# A minibinder against Dedicator of cytokinesis protein 1-like

A helical methionine sits at the centre of this site on Dedicator of cytokinesis protein 1-like (Euteleostomi), in a hydrophobic patch bordered by charged residues. All structures and binding effects described here came from model predictions, and experiments might show something different.

Target sequence, possibly a single domain: MRRQIGFEIRDMWYNLGPHKIKFIPEMVGPILEMTLVPEIELRKATIPIFFDMMQCEFHFTCSFQRFENEIITKLDHEVEGGRGDEQYKVLFHKILLEHCRKHKYLSKSGENFVSLVVRLLERLLDYRTIMHDENKENRMSCTVNVLNFYKEIEREEMYISQPKRSVSQP

Starting binder, 80 residues: MKEKIKRQAEKIEDLIKEASESLGKTVDDIIEVQESEDKDKEELEILFNYLKFKIVIYKLLIESNKEDLLDLIEEYIKEN

The predicted pose of the binder on its target:
């Protein structure tokens, strides 16, 4: 049953045919939410859809910036809400890297994107784990790690609006 | 051109019917699990996310086809 739902989502995405570009970035969120459900067969069926989105946007605009922006924003939100885990990080990395390596024009930029998201996931997952730590210094160190990461990738607006505000004091 | 317009209008009608049936099926599945003795929370989460996915994809698909219809009609009017 759960694996079948993954195949149906994949088929509905493919059946969009030439209309796919109109569904980027709007469909990133709904698909991301499904990939984050802790069911390995569902994750394997749905994560590859992200590469198809990248490829589609790249074909039309020579970039996948809209997809990338949406993934980063939505992933930050979803991990803060308790979704995502080590298995997801490993599967995201393995599956998308494999697809990027096969693509003539997306191998380098796609691998850079996959690396960026995996590094983001590491920091967000660590932050979520440590934000309940009794040691305040550990909590501050993890917050600084997330803030520094967003600064490094030139997305400082993310740490102002998302991680910083979501940890506001009682 | 007239034939293209009629086919596009029929495609929209078929899409709306397909969306209604597809959403209804997932709603029925949710109700069935919720009324079961197990009330499998993980299955409800999957079905709820699937319903959300379907709502968004059909909304965008129907809107895209409506835009295509309007473009065809504009083209027809300009030529006549």
């Amino acid at each position: 049953m759960r694996r079948q739902i993954g195949f149906e989502i994949r088929d509905m995405w493919y059946n969009l045919g030439p209309h796919k570009i109109k569904f980027i970035p709007e469909m990133v969120g709904p698909i991301l939410e499904m990939t984050l459900v802790p069911e390995i067969e569902l994750r394997k069926a749905t994560i590859p859809i992200f590469f198809d989105m990248m490829q589609c946007e790249f074909h039309f605009t020579c970039s996948f910036q809209r997809f990338e922006n949406e993934i980063i924003t939505k992933l930050d939100h979803e991990v803060e809400g308790g979704r995502g885990d080590e298995q997801y990080k490993v599967l995201f990395h393995k599956i998308l890297l494999e697809h990027c390596r096969k693509h003539k024009y997306l191998s380098k930029s796609g691998e850079n994107f996959v690396s960026l998201v995996v590094r983001l996931l590491e920091r967000l997952l660590d932050y979520r784990t440590i934000m309940h730590d009794e040691n305040k210094e550990n909590r501050m160190s993890c917050t600084v790690n997330v803030l520094n990461f967003y600064k490094e990738i030139e997305r400082e607006e993310m740490y102002i609006s998302q991680p910083k505000r979501s940890v506001s004091q009682p | 051109m007239k034939e293209k317009i009629k086919r596009q209008a029929e495609k929209i009608e078929d899409l709306i019917k397909e969306a209604s049936e597809s959403l209804g099926k997932t709603v029925d599945d949710i109700i069935e699990v919720q009324e079961s003795e197990d009330k499998d929370k993980e299955e409800l989460e999957i079905l709820f996310n699937y319903l959300k996915f379907k709502i968004v994809i059909y909304k965008l698909l129907i809107e895209s086809n409506k835009e295509d219809l309007l473009d065809l009609i504009e083209e027809y009017i300009k030529e006549n």

That methionine, target Met12, lay against the binder's second helix, which held every substituted position unless noted otherwise. Each design was made from and compared with the reference, the best design so far, which was initially the starting binder.

## The Arg2 end and the central patch

E42R with K54P greatly reduced predicted binding. Binder Glu42 had formed a salt bridge with target Arg2, and Lys54 had rested against target Met12. No reliable complex emerged. Charge repulsion and a helix-breaking proline were both plausible causes.

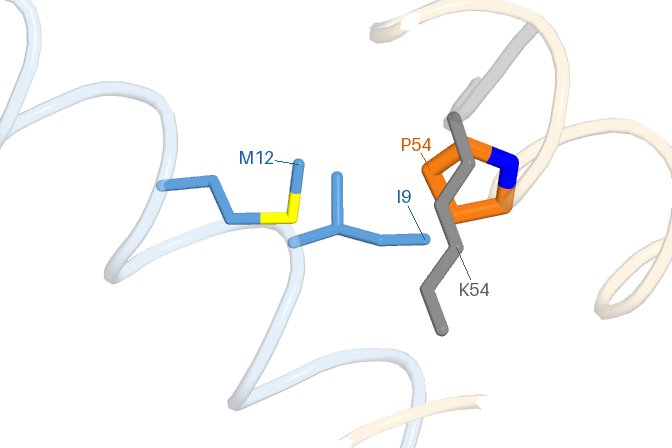
K54P near target Ile9 and Met12, with the old side chain gray, the new one orange and target residues blue. The close-ups each come from a single predicted structure, whose polar contacts are dashed; the text counts only contacts that most of the models share.

The design with V56W and L60I was a much poorer predicted binder. Val56 had fitted against target Met27 and Pro30, and Leu60 against Phe23 and Met27. The new contacts were uncertain, but tryptophan may have been too large for valine's space.

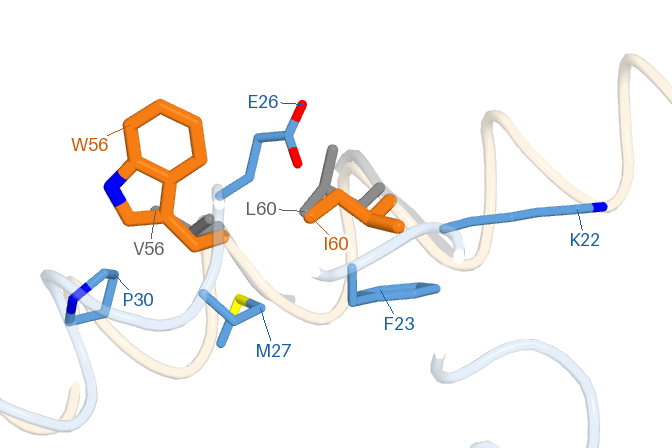
V56W and L60I overlaid on the reference pose, near target Phe23, Met27 and Pro30.

D40E plus E43W was predicted to be severely damaging. Asp40, in a binder loop, had paired with target Arg2, which Glu43 only grazed. The binder could no longer be placed reliably, perhaps because of the longer loop side chain or the exchange of an acid for a bulky ring.

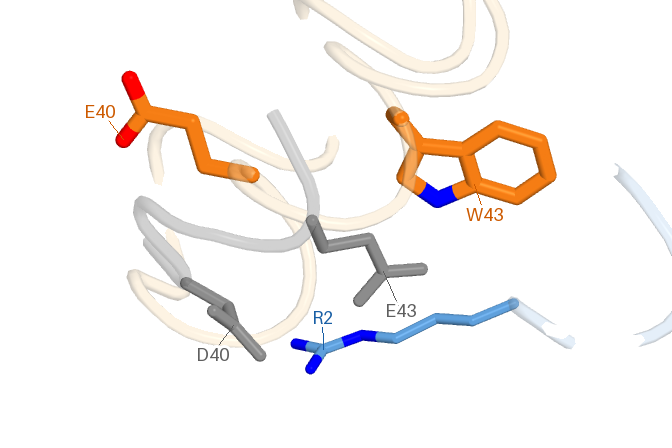
D40E and E43W beside target Arg2, overlaid on the reference pose.

Predicted affinity was also far lower for E43W with F53Y. Binder Phe53 had nestled among target Ile9, Met12, Met27 and Ile31, where burying a hydroxyl could be costly. With no dependable structure, and Trp43 present again, the tyrosine could not be singled out.

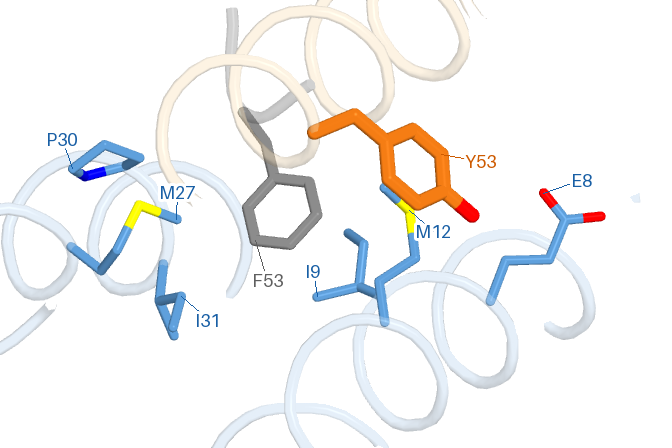
F53Y overlaid on the reference pose, among target Ile9, Met12, Met27 and Ile31.

Y58L and L60F gave a design expected to be a much weaker binder. Tyr58 had touched target Met12, while Leu60 had met Phe23 and Met27. Either change of shape could have disturbed the packing, though the new arrangement was unresolved.

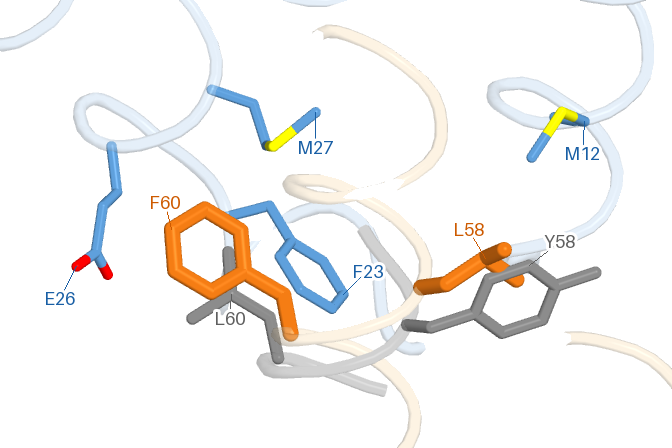
L60F and Y58L with target Met12, Phe23, Glu26 and Met27.

Combining E42K with N49L sharply reduced predicted binding. The first substitution reversed the charge facing target Arg2, and the second replaced a polar neighbour of target Met34. The complex was uncertain, but repulsion would fit both this design and the earlier one containing E42R.

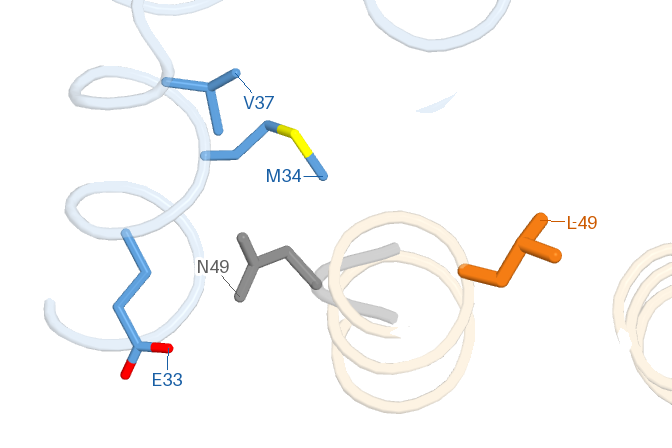
N49L overlaid on the reference pose, near target Glu33, Met34 and Val37.

The pair F53W and V56W was predicted to be highly damaging. The original side chains had shared target Met27 in the central patch. No trustworthy placement was found, possibly because tryptophans one helical turn apart overfilled that space.

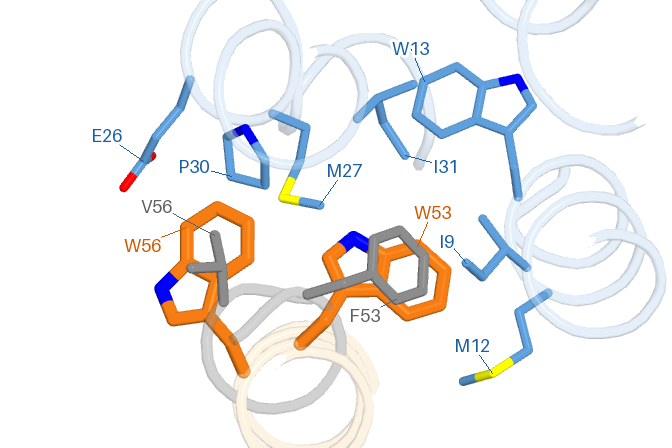
F53W and V56W with target Ile9, Met12, Met27, Pro30 and Ile31.

With D40E and Y50F, predicted affinity was much lower. Binder Tyr50 had lain against target Ile5, Glu8 and Ile9 and hydrogen-bonded to Glu8. Phenylalanine lacks the hydroxyl for that bond, but the loop substitution was also suspect, and no reliable structure distinguished them.

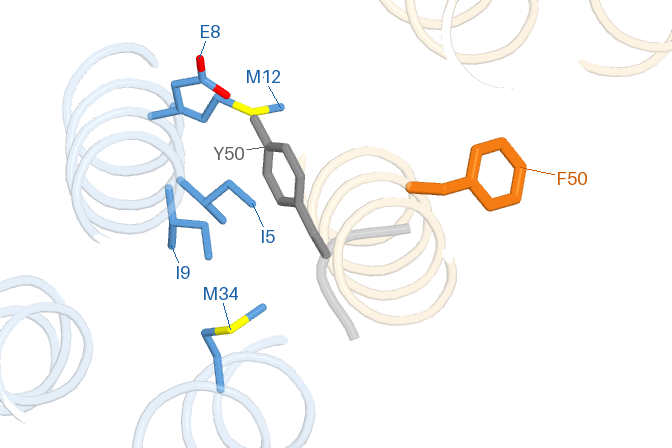
Y50F overlaid on the reference pose, beside target Ile5, Glu8 and Ile9.

D40Y with I46M made a far poorer predicted binder. Tyrosine removed a charge that had paired with target Arg2, while flexible methionine replaced a branched side chain seated against target Arg2, Ile5, Val37 and Leu42. Either might explain why the binder found no convincing position.

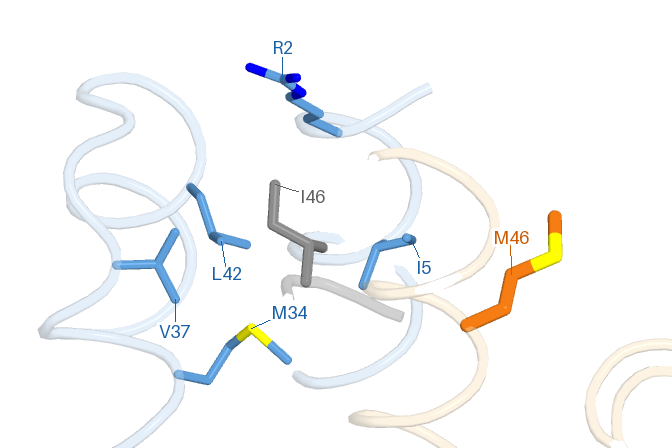
I46M overlaid on the reference pose, among target Arg2, Ile5, Val37 and Leu42.

## The Glu33 edge, Met12 and Arg2

N49V with Y58F improved predicted binding. Val49 kept asparagine's contact with target Met34 and added Glu33, while Phe58 still met Met12, suggesting that this contact needed no hydroxyl. Binder Tyr50 gained target Met34, and binder Ile46 lost target Ile5. Neither substitution was tested alone, and both entered the new reference.

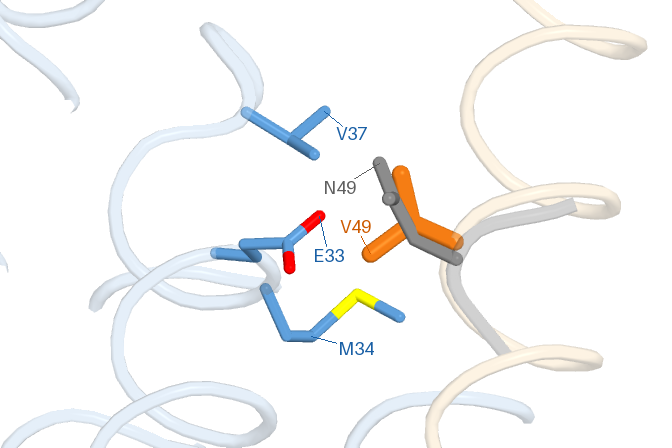
N49V with target Glu33, Met34 and Val37.

Adding E42P and F58R was predicted to be very damaging. Proline removed a salt bridge to target Arg2 and may have distorted the helix, while arginine put a charge where a ring had touched target Met12. The resulting contacts could not be established.

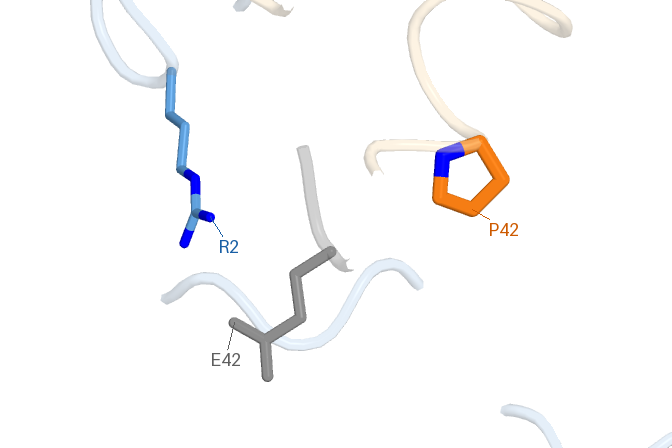
E42P beside target Arg2, overlaid on the reference pose.

The design carrying V49D and I57Y was expected to be a much stronger binder. Tyr57 retained isoleucine's contacts with target Met12, Leu16, Phe23 and Met27 and added a hydrogen bond to the Met12 backbone, plausibly anchoring the ring. Asp49 traded valine's packing for a salt bridge with target Arg83, despite sitting near the like charge of Glu33.

Elsewhere, binder Lys59 and Glu67 gained salt bridges to target Glu26 and Lys22, respectively, while binder Asp40 lost its bridge to Arg2. Either substitution could have contributed, and this design became the reference.

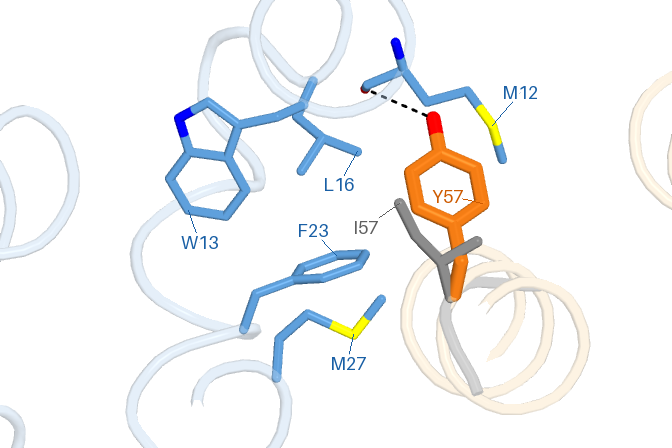
I57Y among target Met12, Trp13, Leu16, Phe23 and Met27.

## The His19 and Lys22 end and the adjoining patch

K11R with S64A left predicted binding essentially unchanged. Lys11, in the binder's first helix, had only brushed target His19, and arginine made no lasting contact. Ala64 still touched His19 but lost serine's hydrogen bond to it and the contact with target Lys22. A new hydrogen bond from binder Asp68 to His19 may have compensated. Neither substitution was kept.

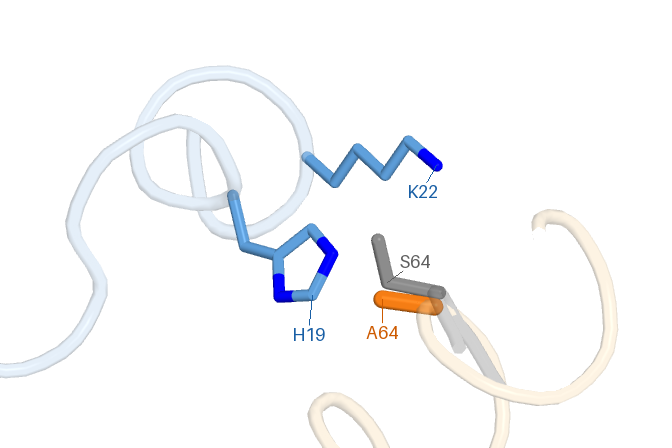
S64A beside target His19 and Lys22.

Predicted affinity was far lower with K54L and E67Y. Binder Lys54 had by then been only marginally in contact with target Met12, whereas Glu67 had paired with target Lys22. The complex was no longer well defined, and the old contacts did not fully explain so large a drop.

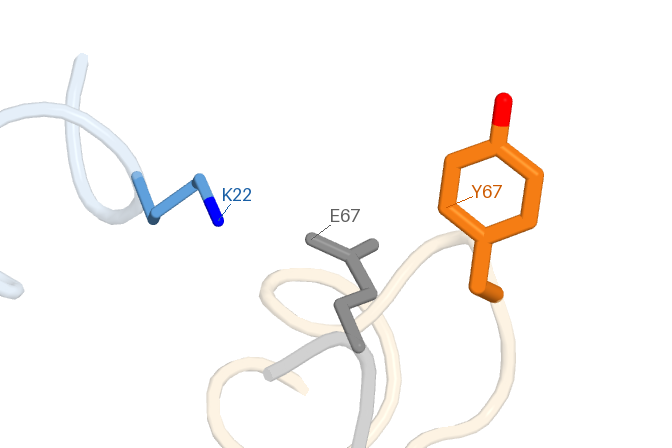
E67Y overlaid on the reference pose, beside target Lys22.

K11R together with E67D was predicted to be tolerated, with little net change. Arg11 again found no steady partner, and the shorter Asp67 still reached target Lys22, suggesting that either acid could serve. Binder Asp49 lost its bridge to target Arg83 at no evident cost. The reference stayed the same.

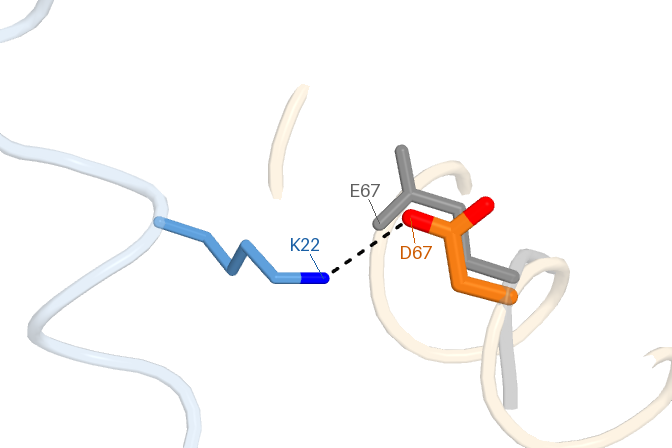
E67D with target Lys22.

After L60T and L61H, predicted binding was about the same. Leu60 had touched target Phe23, Glu26 and Met27, whereas Thr60 met Lys22 and Phe23. His61 kept target Leu16 but lost His19. The bridges to target Arg83 and Glu26 disappeared, and binder Asp68 replaced Ser64 in hydrogen-bonding to His19. This margin of the patch apparently accepted polar side chains, but the pair was not carried forward.

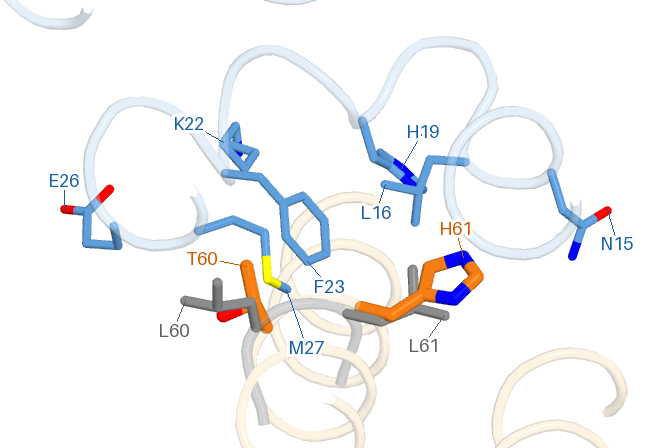
L60T and L61H near target Leu16, His19, Lys22 and Phe23.

S64I with E67M produced a poorer predicted binder. Ile64 lay against target Lys22 and Phe23 without serine's hydrogen bond to His19, and Met67 made no stable contact in place of the Lys22 salt bridge. Since the Ala64 design had tolerated losing that hydrogen bond, the missing charge or isoleucine's bulk seemed the likelier cause.

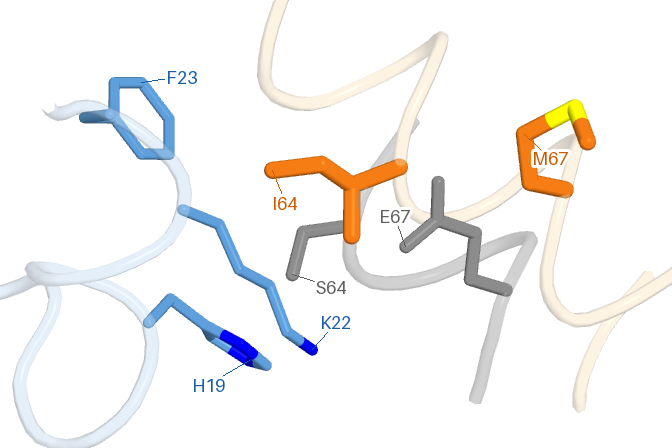
S64I and E67M with target His19, Lys22 and Phe23.

Y57L with N65E reduced predicted binding. Leu57 touched the same four target residues as tyrosine but could not hydrogen-bond to the Met12 backbone, while binder position 65 only skimmed target His19 before and after. This pointed to the tyrosine's bond, although polar contacts to target Glu26 and His19 were also lost and N65E could not be excluded.

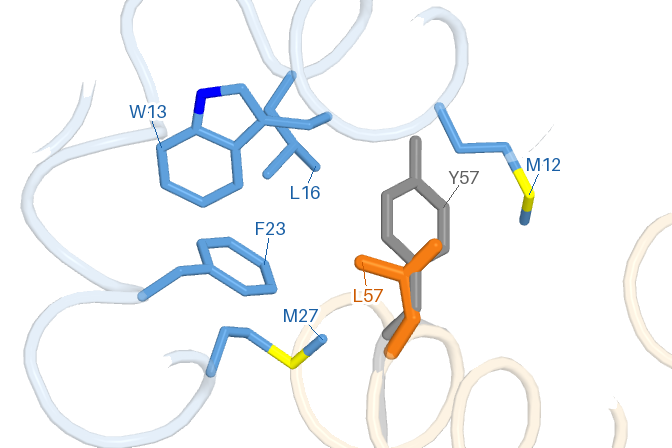
Y57L among target Met12, Trp13, Leu16, Phe23 and Met27.

## The whole interface

The best design was the reference established by V49D and I57Y. It differed from the start by N49D, I57Y and Y58F, and had a confidently modelled interface and much higher predicted affinity.

Final sequence: MKEKIKRQAEKIEDLIKEASESLGKTVDDIIEVQESEDKDKEELEILFDYLKFKIVYFKLLIESNKEDLLDLIEEYIKEN

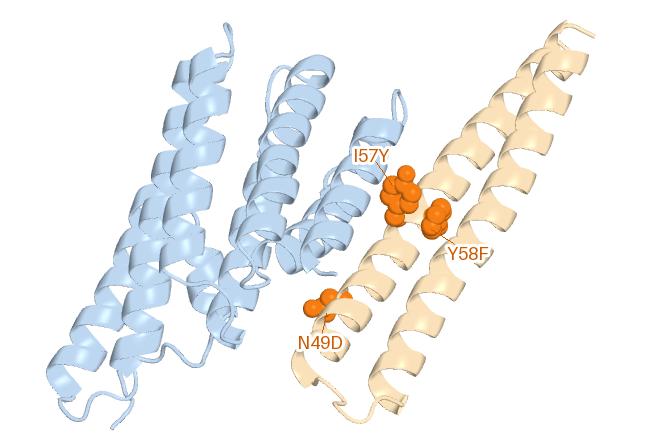
The final complex, with the target pale blue, the binder pale orange and side chains that differ from the start as orange spheres.

The predictions favored a helix that covered the target's Met12 and Met27 patch with Phe53, a compact Val56, Tyr57 and Phe58, with Tyr57 also bonding to the target backbone. Binder Ile46 and Tyr50 extended the packing, and Tyr50 hydrogen-bonded to target Glu8. Acids were favored at both ends, with Glu42 facing target Arg2 and Glu or Asp at 67 facing target Lys22. Binder position 49 accommodated Val or Asp, while positions 60, 61 and 64 accepted Thr, His and Ala, respectively.

Because substitutions came in pairs, the cautions remained inferences. The predictions disfavored designs with positive charge at 42, proline in the binding helix, tryptophan at 43 or 56, a larger ring at 53, a replacement for Asp40, or no acid at 67.